The target is a Mop domain-containing protein from Campylobacterota.

Target sequence: MNRITAAITGIDTVENLNIVQFNVQGDSLTMMSLDLGDTVRIGTVVKLAVKATNIAIGKDIGGSLSYANQLPVIVENIEEGVLLSAVTLRHLDTALEAIITADTLKKMDLHIGEKVTALIKASEIYIQEIIYE

Starting nanobody binder (numbered sequentially along the chain): EVQLVESGGGLVQPGGSLRLSCTASGMVFDIFAMGWYRQAPGNQRELAATILKGGFKLYADSVKGRFTISRDKNTVYLQMNSLKPEDTAVYYCHLLLRTASDDYRSYWGQGTQVTVSS

The predicted pose of the binder on its target:
């Protein structure tokens, strides 16, 4: 489970649907939530969580992607398995793990030290813990 | 230990300006957020402005365009222009430090009174 410390910078709500924006060391993240607690507000600091299987990697992407979260990262480590591979991605002070198929890793020709994009849907990231209200 | 020293409050007329400052001293290694919260009588303490790690400046809607926050190392400044009676409050310097890998600590100044009155 990946954990990212972030501050809430915006909240848009219609009924029980919340679109929450965060700042992570100068970059932005967006979360879609149907269950946002009463104590969260602009300035609240949280630990965000995202599963390693829900982080996609973009390399040399042109055009537009429908991923709300496109985080610039550097490939820090690669562990190849038979069917799955684990890729460690560095965003400033935070390391993220992405799990992709071994075949996909091979096709992408990823190398340690490369600049790539971590792609996360707004629906695949959530608040795990409130650090500061 | 960490200490916050605030200055710059006072009494001004509507439309006037004040500049608040706050200096953090002690073991201040990794600032995650530094800024100002305010509390008027009978109200809850609310964010006025803060600077996040990475330089992002976050303002309450009620002060956008009138207040400007800036930081120089361990000192944060709040330039408050076009002040309104509604800005009357005690302004508290707030510091959120990362003290260890997953440990964060919040520190508060003693507060400085800002009064906007004709």
């Amino acid at each position: 489970m990946n954990r990212i410390t972030a501050a809430i910078t915006g909240i848009d709500t219609v009924e029980n649907l919340n679109i929450v924006q965060f700042n992570v060391q100068g970059d932005s993240l967006t979360m879609m939530s149907l269950d946002l607690g009463d104590t969260v507000r602009i300035g609240t600091v949280v630990k965000l969580a995202v599963k390693a299987t829900n982080i996609a990697i973009g390399k040399d992407i042109g055009g537009s992607l429908s991923y709300a979260n496109q985080l610039p990262v550097i490939v820090e480590n690669i562990e190849e398995g038979v069917l799955l591979s684990a890729v460690t991605l560095r965003h400033l002070d935070t390391a993220l793990e992405a799990i992709i198929t071994a075949d996909t890793l091979k096709k992408m020709d990823l190398h340690i030290g490369e600049k790539v994009t971590a792609l996360i849907k707004a629906s695949e990231i959530y608040i795990q813990e409130i650090i500061y209200e | 230990e960490v200490q916050l020293v605030e200055s710059g409050g006072g009494l001004v007329q509507p439309g006037g300006s004040l500049r608040l400052s706050c200096t953090a001293s002690g073991m201040v290694f990794d600032i995650f957020a530094m800024g100002w919260y305010r509390q008027a009588p009978g109200n809850q303490r609310e964010l006025a402005a803060t600077i996040l790690k990475g330089g992002f400046k976050l303002y309450a809607d009620s002060v956008k365009g009138r207040f400007t926050i800036s930081r120089d190392k361990n000192t944060v400044y709040l330039q408050m222009n076009s002040l309104k009676p509604e800005d009357t409050a005690v302004y508290y310097c707030h510091l959120l430090l990362r003290t260890a890998s997953d440990d964060y600590r919040s520190y508060w100044g003693q507060g400085t009174q800002v009064t906007v009155s004709s």

All structures and binding outcomes here are computed predictions, with no measurements behind them.

Q: What's the predicted verdict on the first step, Leu52 to Gln and Phe56 to Tyr in the binder's CDR2?

A: Strongly unfavourable, so the starting design stays. Both original side chains rest against the target's Asn23, with Leu52 also on Ala7 and Phe56 on Thr9, all strand residues. The more polar pair yields no reliable pose, leaving no new contacts to explain the loss.

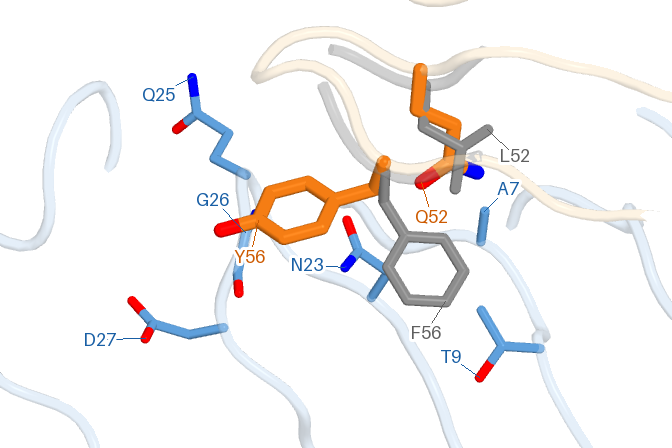
Leu52 to Gln and Phe56 to Tyr, overlaid on the earlier pose near target Ala7, Thr9, Asn23 and Gln25, with old side chains gray, new ones orange and target residues blue. These views use one predicted model apiece and draw its polar contacts as dashes; the text follows the consensus of the predictions, so the two can differ.

Q: If built, would a variant with Phe32 to Trp in CDR1 and Gly54 to Arg in CDR2 outbind the starting design?

A: Most likely, yes, and both edits are kept. Gly54 only grazes the target's Gln25, whereas arginine hydrogen-bonds to it and lies against both it and Leu92. Trp32 keeps target Thr5 but loses Ala6 and Val45. Arginine's reach into the target's loops may explain the gain, though the edits are not tested separately.

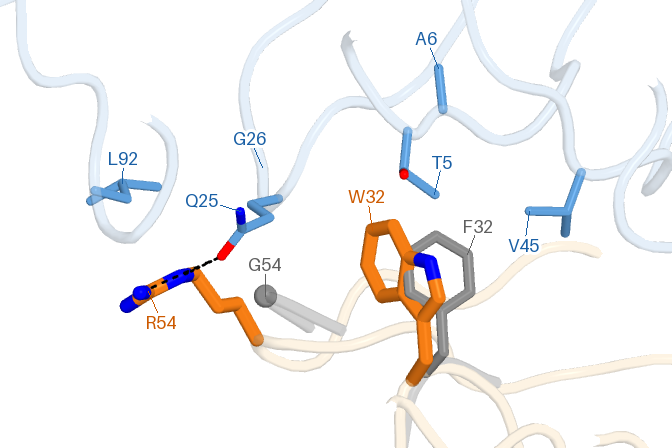
Phe32 to Trp and Gly54 to Arg, with target Thr5, Ala6, Gln25, Val45 and Leu92.

Q: How does Leu52 to Tyr affect the computed favourability of binding?

A: It goes down, and leucine stays. Tyrosine still touches the target's Ala7 but loses Asn23. A large, rigid ring probably fits this spot less well.

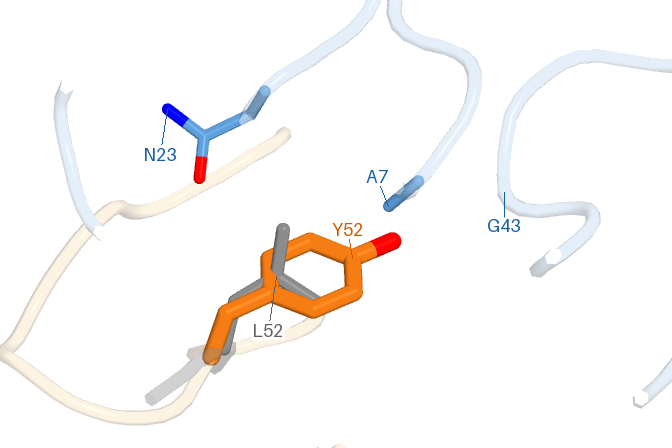
Leu52 to Tyr, with target Ala7, Asn23 and Gly43.

Q: What's the verdict on Arg54 to Val with Tyr104 to Val in CDR3?

A: Predicted binding is far weaker, and both are dropped. Arg54 hydrogen-bonds to the target's Gln25, while Tyr104 bonds to Thr5 and packs against Ile131. Short, nonpolar valines cannot make those side-chain bonds, but without a credible pose the cause is uncertain.

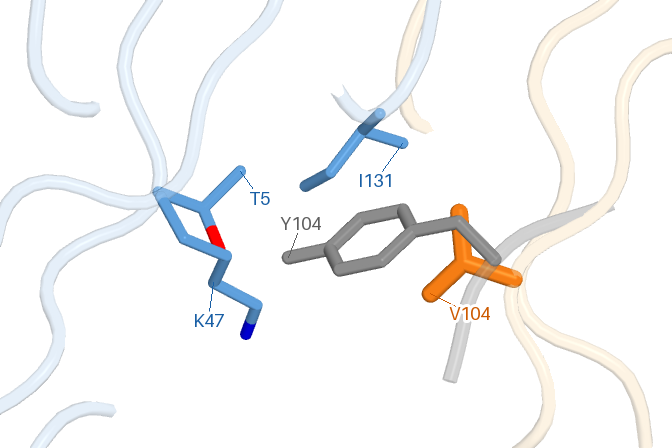
Tyr104 to Val, overlaid on the earlier pose beside target Thr5, Lys47 and Ile131.

Q: Would Leu58 to Tyr in CDR2 with Leu96 to Thr in CDR3 beat the best design so far?

A: Probably not; it is expected to fall far short, and the leucines stay. Leu58 covers the target's Thr9 and Ile42, and Leu96 covers Val45. Adding hydroxyls at these largely nonpolar contacts may be costly, though the variant gives no dependable structure to check.

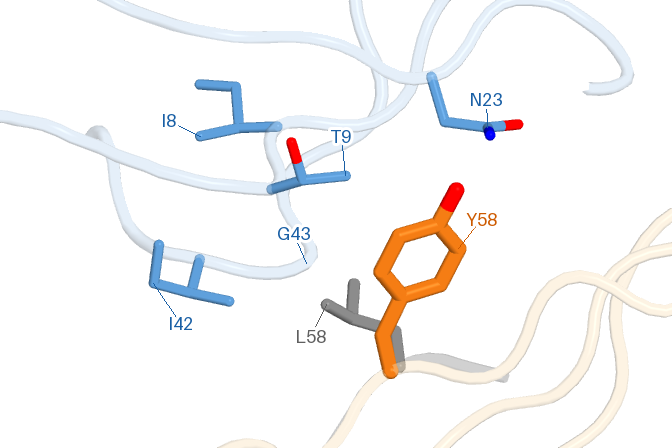
Leu58 to Tyr, overlaid on the earlier pose beside target Thr9, Ile42 and Gly43.

Q: How does modelled binding respond to Arg54 to Ser and Tyr104 to Asp?

A: It is essentially unaffected, and neither is kept. Ser54 still hydrogen-bonds to the target's Gln25 but gives up Leu92. Asp104 preserves the Thr5 bond and forms a salt bridge with target Lys47, while the binder's Asp102 loses its own bridge to that lysine. Small polar residues can apparently serve at both positions.

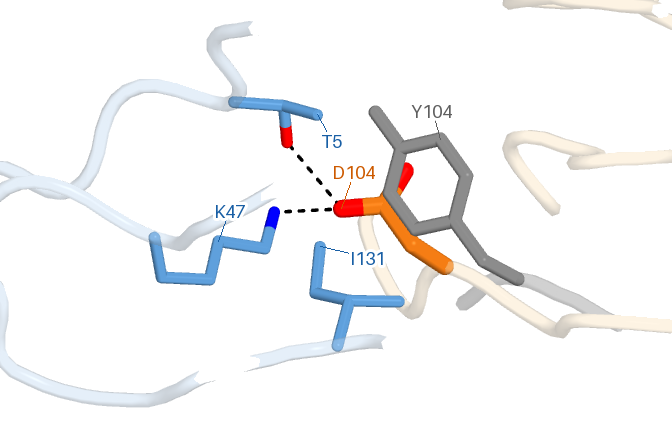
Tyr104 to Asp, with target Thr5, Lys47 and Ile131.

Q: What's the predicted verdict on Leu52 to Val, Lys53 to Arg and Phe56 to Leu, all in CDR2?

A: Very unfavourable, so all are discarded. Arginine keeps the charge with which Lys53 pairs with the target's Asp93, but the other edits shrink the side chains covering Ala7, Thr9 and Asn23. Lost packing is a plausible cause, although no trustworthy pose emerges.

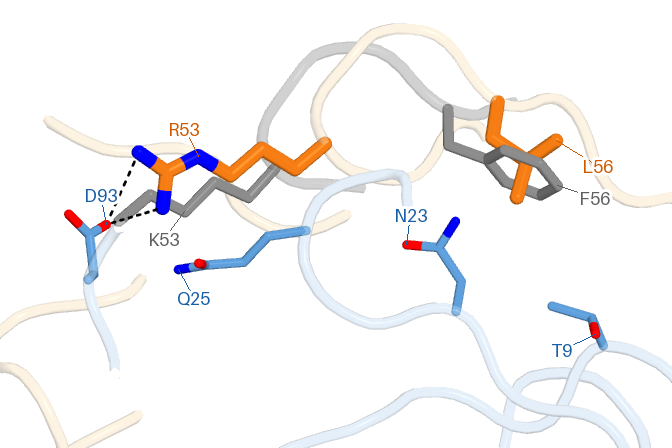
Lys53 to Arg and Phe56 to Leu, with target Thr9, Asn23, Gln25 and Asp93.

Q: Would Lys53 to Arg with Leu58 to Val outbind the best design so far?

A: Probably not; predicted binding is weaker, and neither is adopted. Arg53 keeps the salt bridge to target Asp93 and hydrogen-bonds to Gln25, but the binder's Arg54 loses its bond there. Val58 reaches target Thr9 but no longer Ile42. With hydrogen bonds merely traded, the shorter side chain may be the cost.

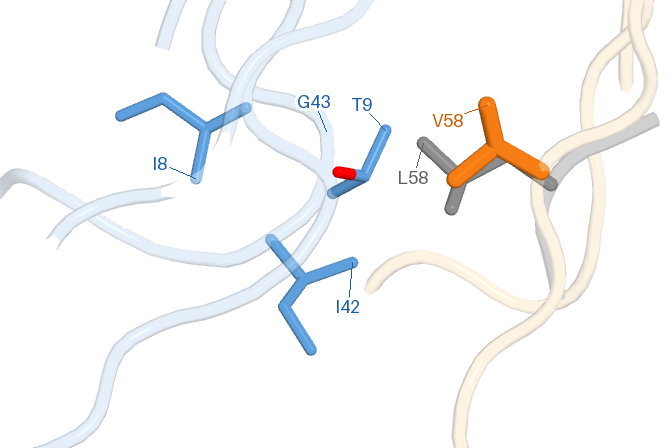
Leu58 to Val, with target Thr9, Ile42 and Gly43.

Q: How do Arg98 to Asn and Tyr104 to Phe, both in CDR3, affect computed binding?

A: It hardly moves, and the originals stay. Asn98 gives up arginine's salt bridge to target Asp93. Phe104 packs against Thr5 and Ile131 without tyrosine's hydrogen bond, and the binder's Leu96 picks up target Tyr132. Neither lost polar contact seems essential here.

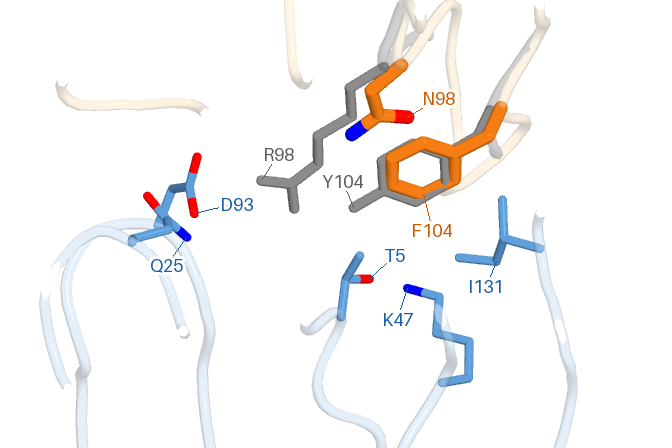
Tyr104 to Phe and Arg98 to Asn, with target Thr5, Lys47, Asp93 and Ile131.

Q: What's the verdict on Phe56 to Leu, with His94 to Asn and Ser106 to Glu in CDR3?

A: Much weaker predicted binding, so none is kept. His94 and Ser106 both lie against the target's Tyr132. The edits remove a ring and add a charge there, while also taking the ring off target Thr9 and Asn23. No convincing pose results, and any of them could be responsible.

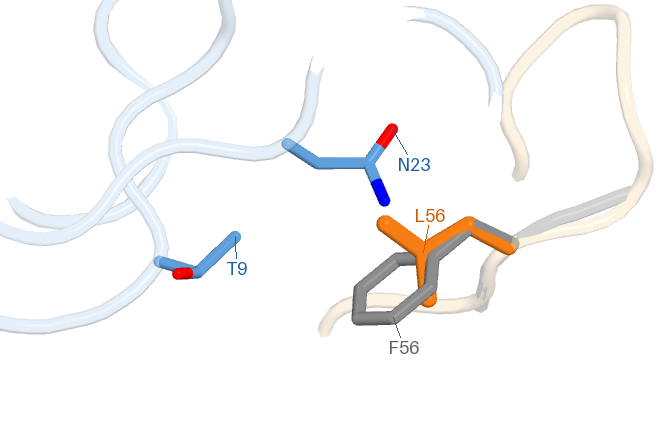
Phe56 to Leu, overlaid on the earlier pose beside target Thr9 and Asn23.

Q: Would Ser106 to Ala alone beat the best design so far?

A: Probably not; they are predicted to be even, and serine stays. Alanine only brushes the target's Tyr132, where serine packs, suggesting that the hydroxyl contributes little.

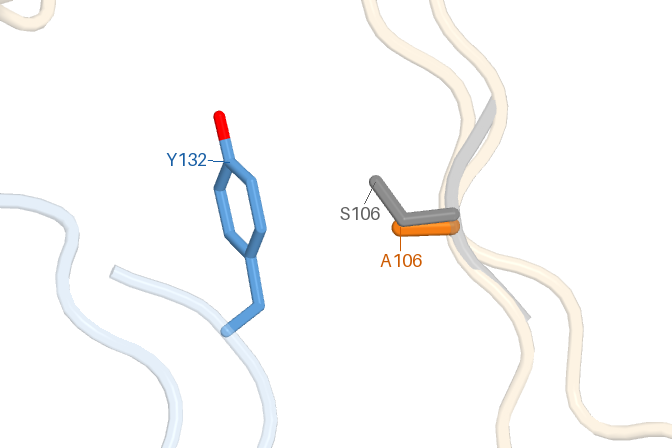
Ser106 to Ala, with target Tyr132.

Q: How does Leu52 to Gln alone affect the computed favourability of binding?

A: It goes up, and Gln52 is carried forward. Leucine's packing on target Ala7 and Asn23 gives way to hydrogen bonds with the backbone of Asn23 and Gln25. The binder's Trp32, Lys53 and Arg54 also gain backbone hydrogen bonds with Gln25, though Arg54 loses its earlier bond. Glutamine's amide seems to anchor CDR2 along this stretch. The same edit fared badly in the first step, with a partner edit and a different background.

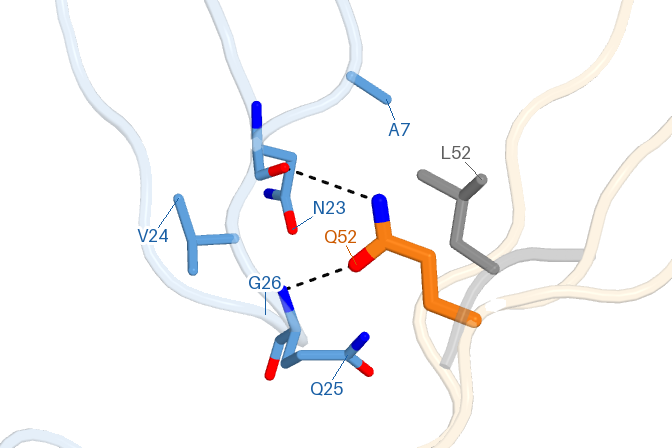
Leu52 to Gln, with target Ala7, Asn23, Val24, Gln25 and Gly26.

Q: What's the predicted verdict on Ala33 to Gln in CDR1, Phe56 to Tyr and Asp102 to Asn in CDR3?

A: Neutral, and none is retained. Gln33 skims target Ala7 and Val45, where alanine makes no lasting contact. Tyr56 covers Thr9, Asn23 and Gly26 just as phenylalanine does. Asn102 loses the salt bridges to target Arg3 and Lys47 but keeps a backbone hydrogen bond with Lys47, so that charge appears dispensable.

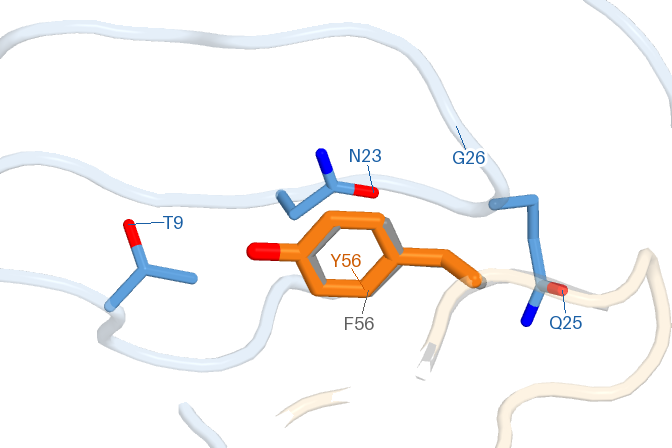
Phe56 to Tyr, with target Thr9, Asn23, Gln25 and Gly26.

Q: Would Gln52 to Leu, Arg54 to Gly and Phe56 to Lys outbind the best design so far?

A: Probably not; modelled binding is far weaker, and all are dropped. Leu52 forfeits the bonds to the target's backbone, and Gly54 loses Leu92 and a salt bridge to Asp93. Lys56 touches only Asn23, while the binder's Asp30 sits near the like-charged target Asp93. Much of the hold around Gln25 is undone, which probably explains the drop.

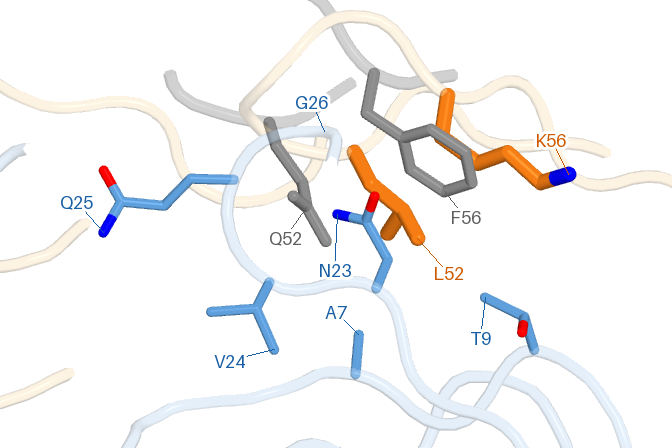
Gln52 to Leu and Phe56 to Lys, with target Ala7, Thr9, Asn23, Gln25 and Gly26.

Q: How does predicted binding respond to Ala33 to Gln with Ser106 to Ala?

A: It improves, and both are kept. Gln33 now hydrogen-bonds to the target's Tyr132, and Ala106 packs against a ring that serine by this point only grazes. Each edit appeared earlier in a neutral step, so the benefit may depend on the pairing or the background.

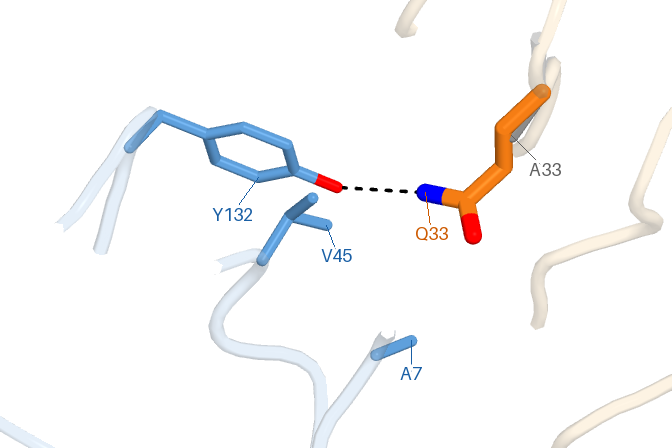
Ala33 to Gln, with target Ala7, Val45 and Tyr132.

Q: What's the predicted verdict on Phe56 to Gln and Tyr104 to Leu?

A: Strongly unfavourable, so both rings stay. Phe56 lies on target Thr9 and Asn23, and Tyr104 on Thr5, Lys47 and Ile131. No reliable pose is found. Every variant without an aromatic at binder position 56 has fared badly, which casts suspicion there, though each carried other edits.

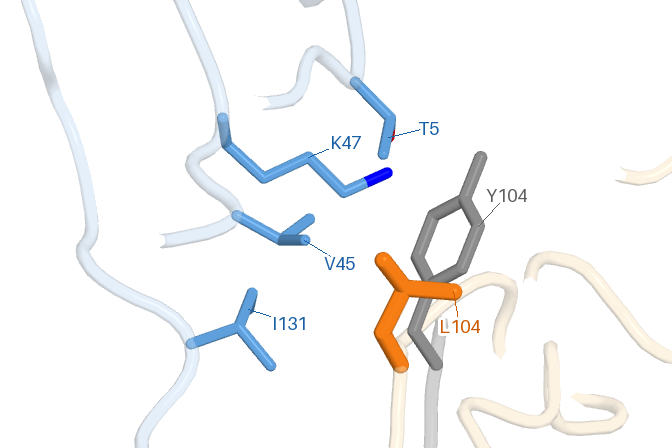
Tyr104 to Leu, overlaid on the earlier pose beside target Thr5, Lys47 and Ile131.

Q: Would Leu96 to Val, Asp102 to Asn and Tyr104 to Thr beat the best design so far?

A: Most likely, yes, and all are kept. Thr104 hydrogen-bonds to target Thr5 and Lys47 while still touching Ile131. Val96 keeps Val45, and Asn102 loses its salt bridges. The binder's Trp32 gains packing on target Gln25, but Gln33, Tyr37, His94 and Val96 all lose contacts with Tyr132. Threonine's compact polar fit may help, yet the contacts do not fully explain the gain.

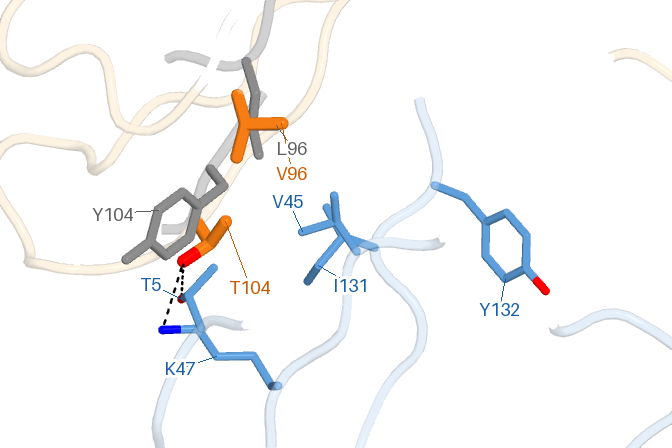
Tyr104 to Thr and Leu96 to Val, with target Thr5, Val45, Lys47, Ile131 and Tyr132.

This variant is the best overall, with a confidently modelled interface and far better predicted binding than the start. It carries Trp32, Gln33, Gln52, Arg54, Val96, Asn102, Thr104 and Ala106.

Final sequence: EVQLVESGGGLVQPGGSLRLSCTASGMVFDIWQMGWYRQAPGNQRELAATIQKRGFKLYADSVKGRFTISRDKNTVYLQMNSLKPEDTAVYYCHLVLRTASNDTRAYWGQGTQVTVSS

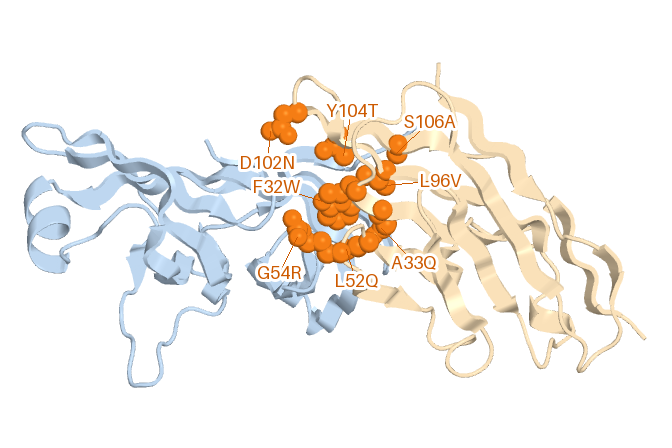
The whole final complex, with the target pale blue, the binder pale orange and the side chains that differ from the start as orange spheres.

The predictions favour a binder that grips the target around Gln25, using glutamine at position 52 to bond with the backbone, supported by Trp32. Positive side chains at binder positions 53 and 54 suit the target's Asp93. They also favour an aromatic at 56 over target Thr9 and Asn23, leucine at 58 beside Thr9, and an aliphatic residue at 96 against Val45. At binder position 104, a small polar residue can engage target Thr5 and Lys47, and an aromatic is also tolerated. Salt bridges from binder position 102 and contacts with target Tyr132 appear negotiable.

The clearest thing to avoid is tyrosine at binder position 52. Losing the ring at 56, replacing Leu58, or putting valine or leucine at 104 also looks risky, though those edits were only tried alongside others.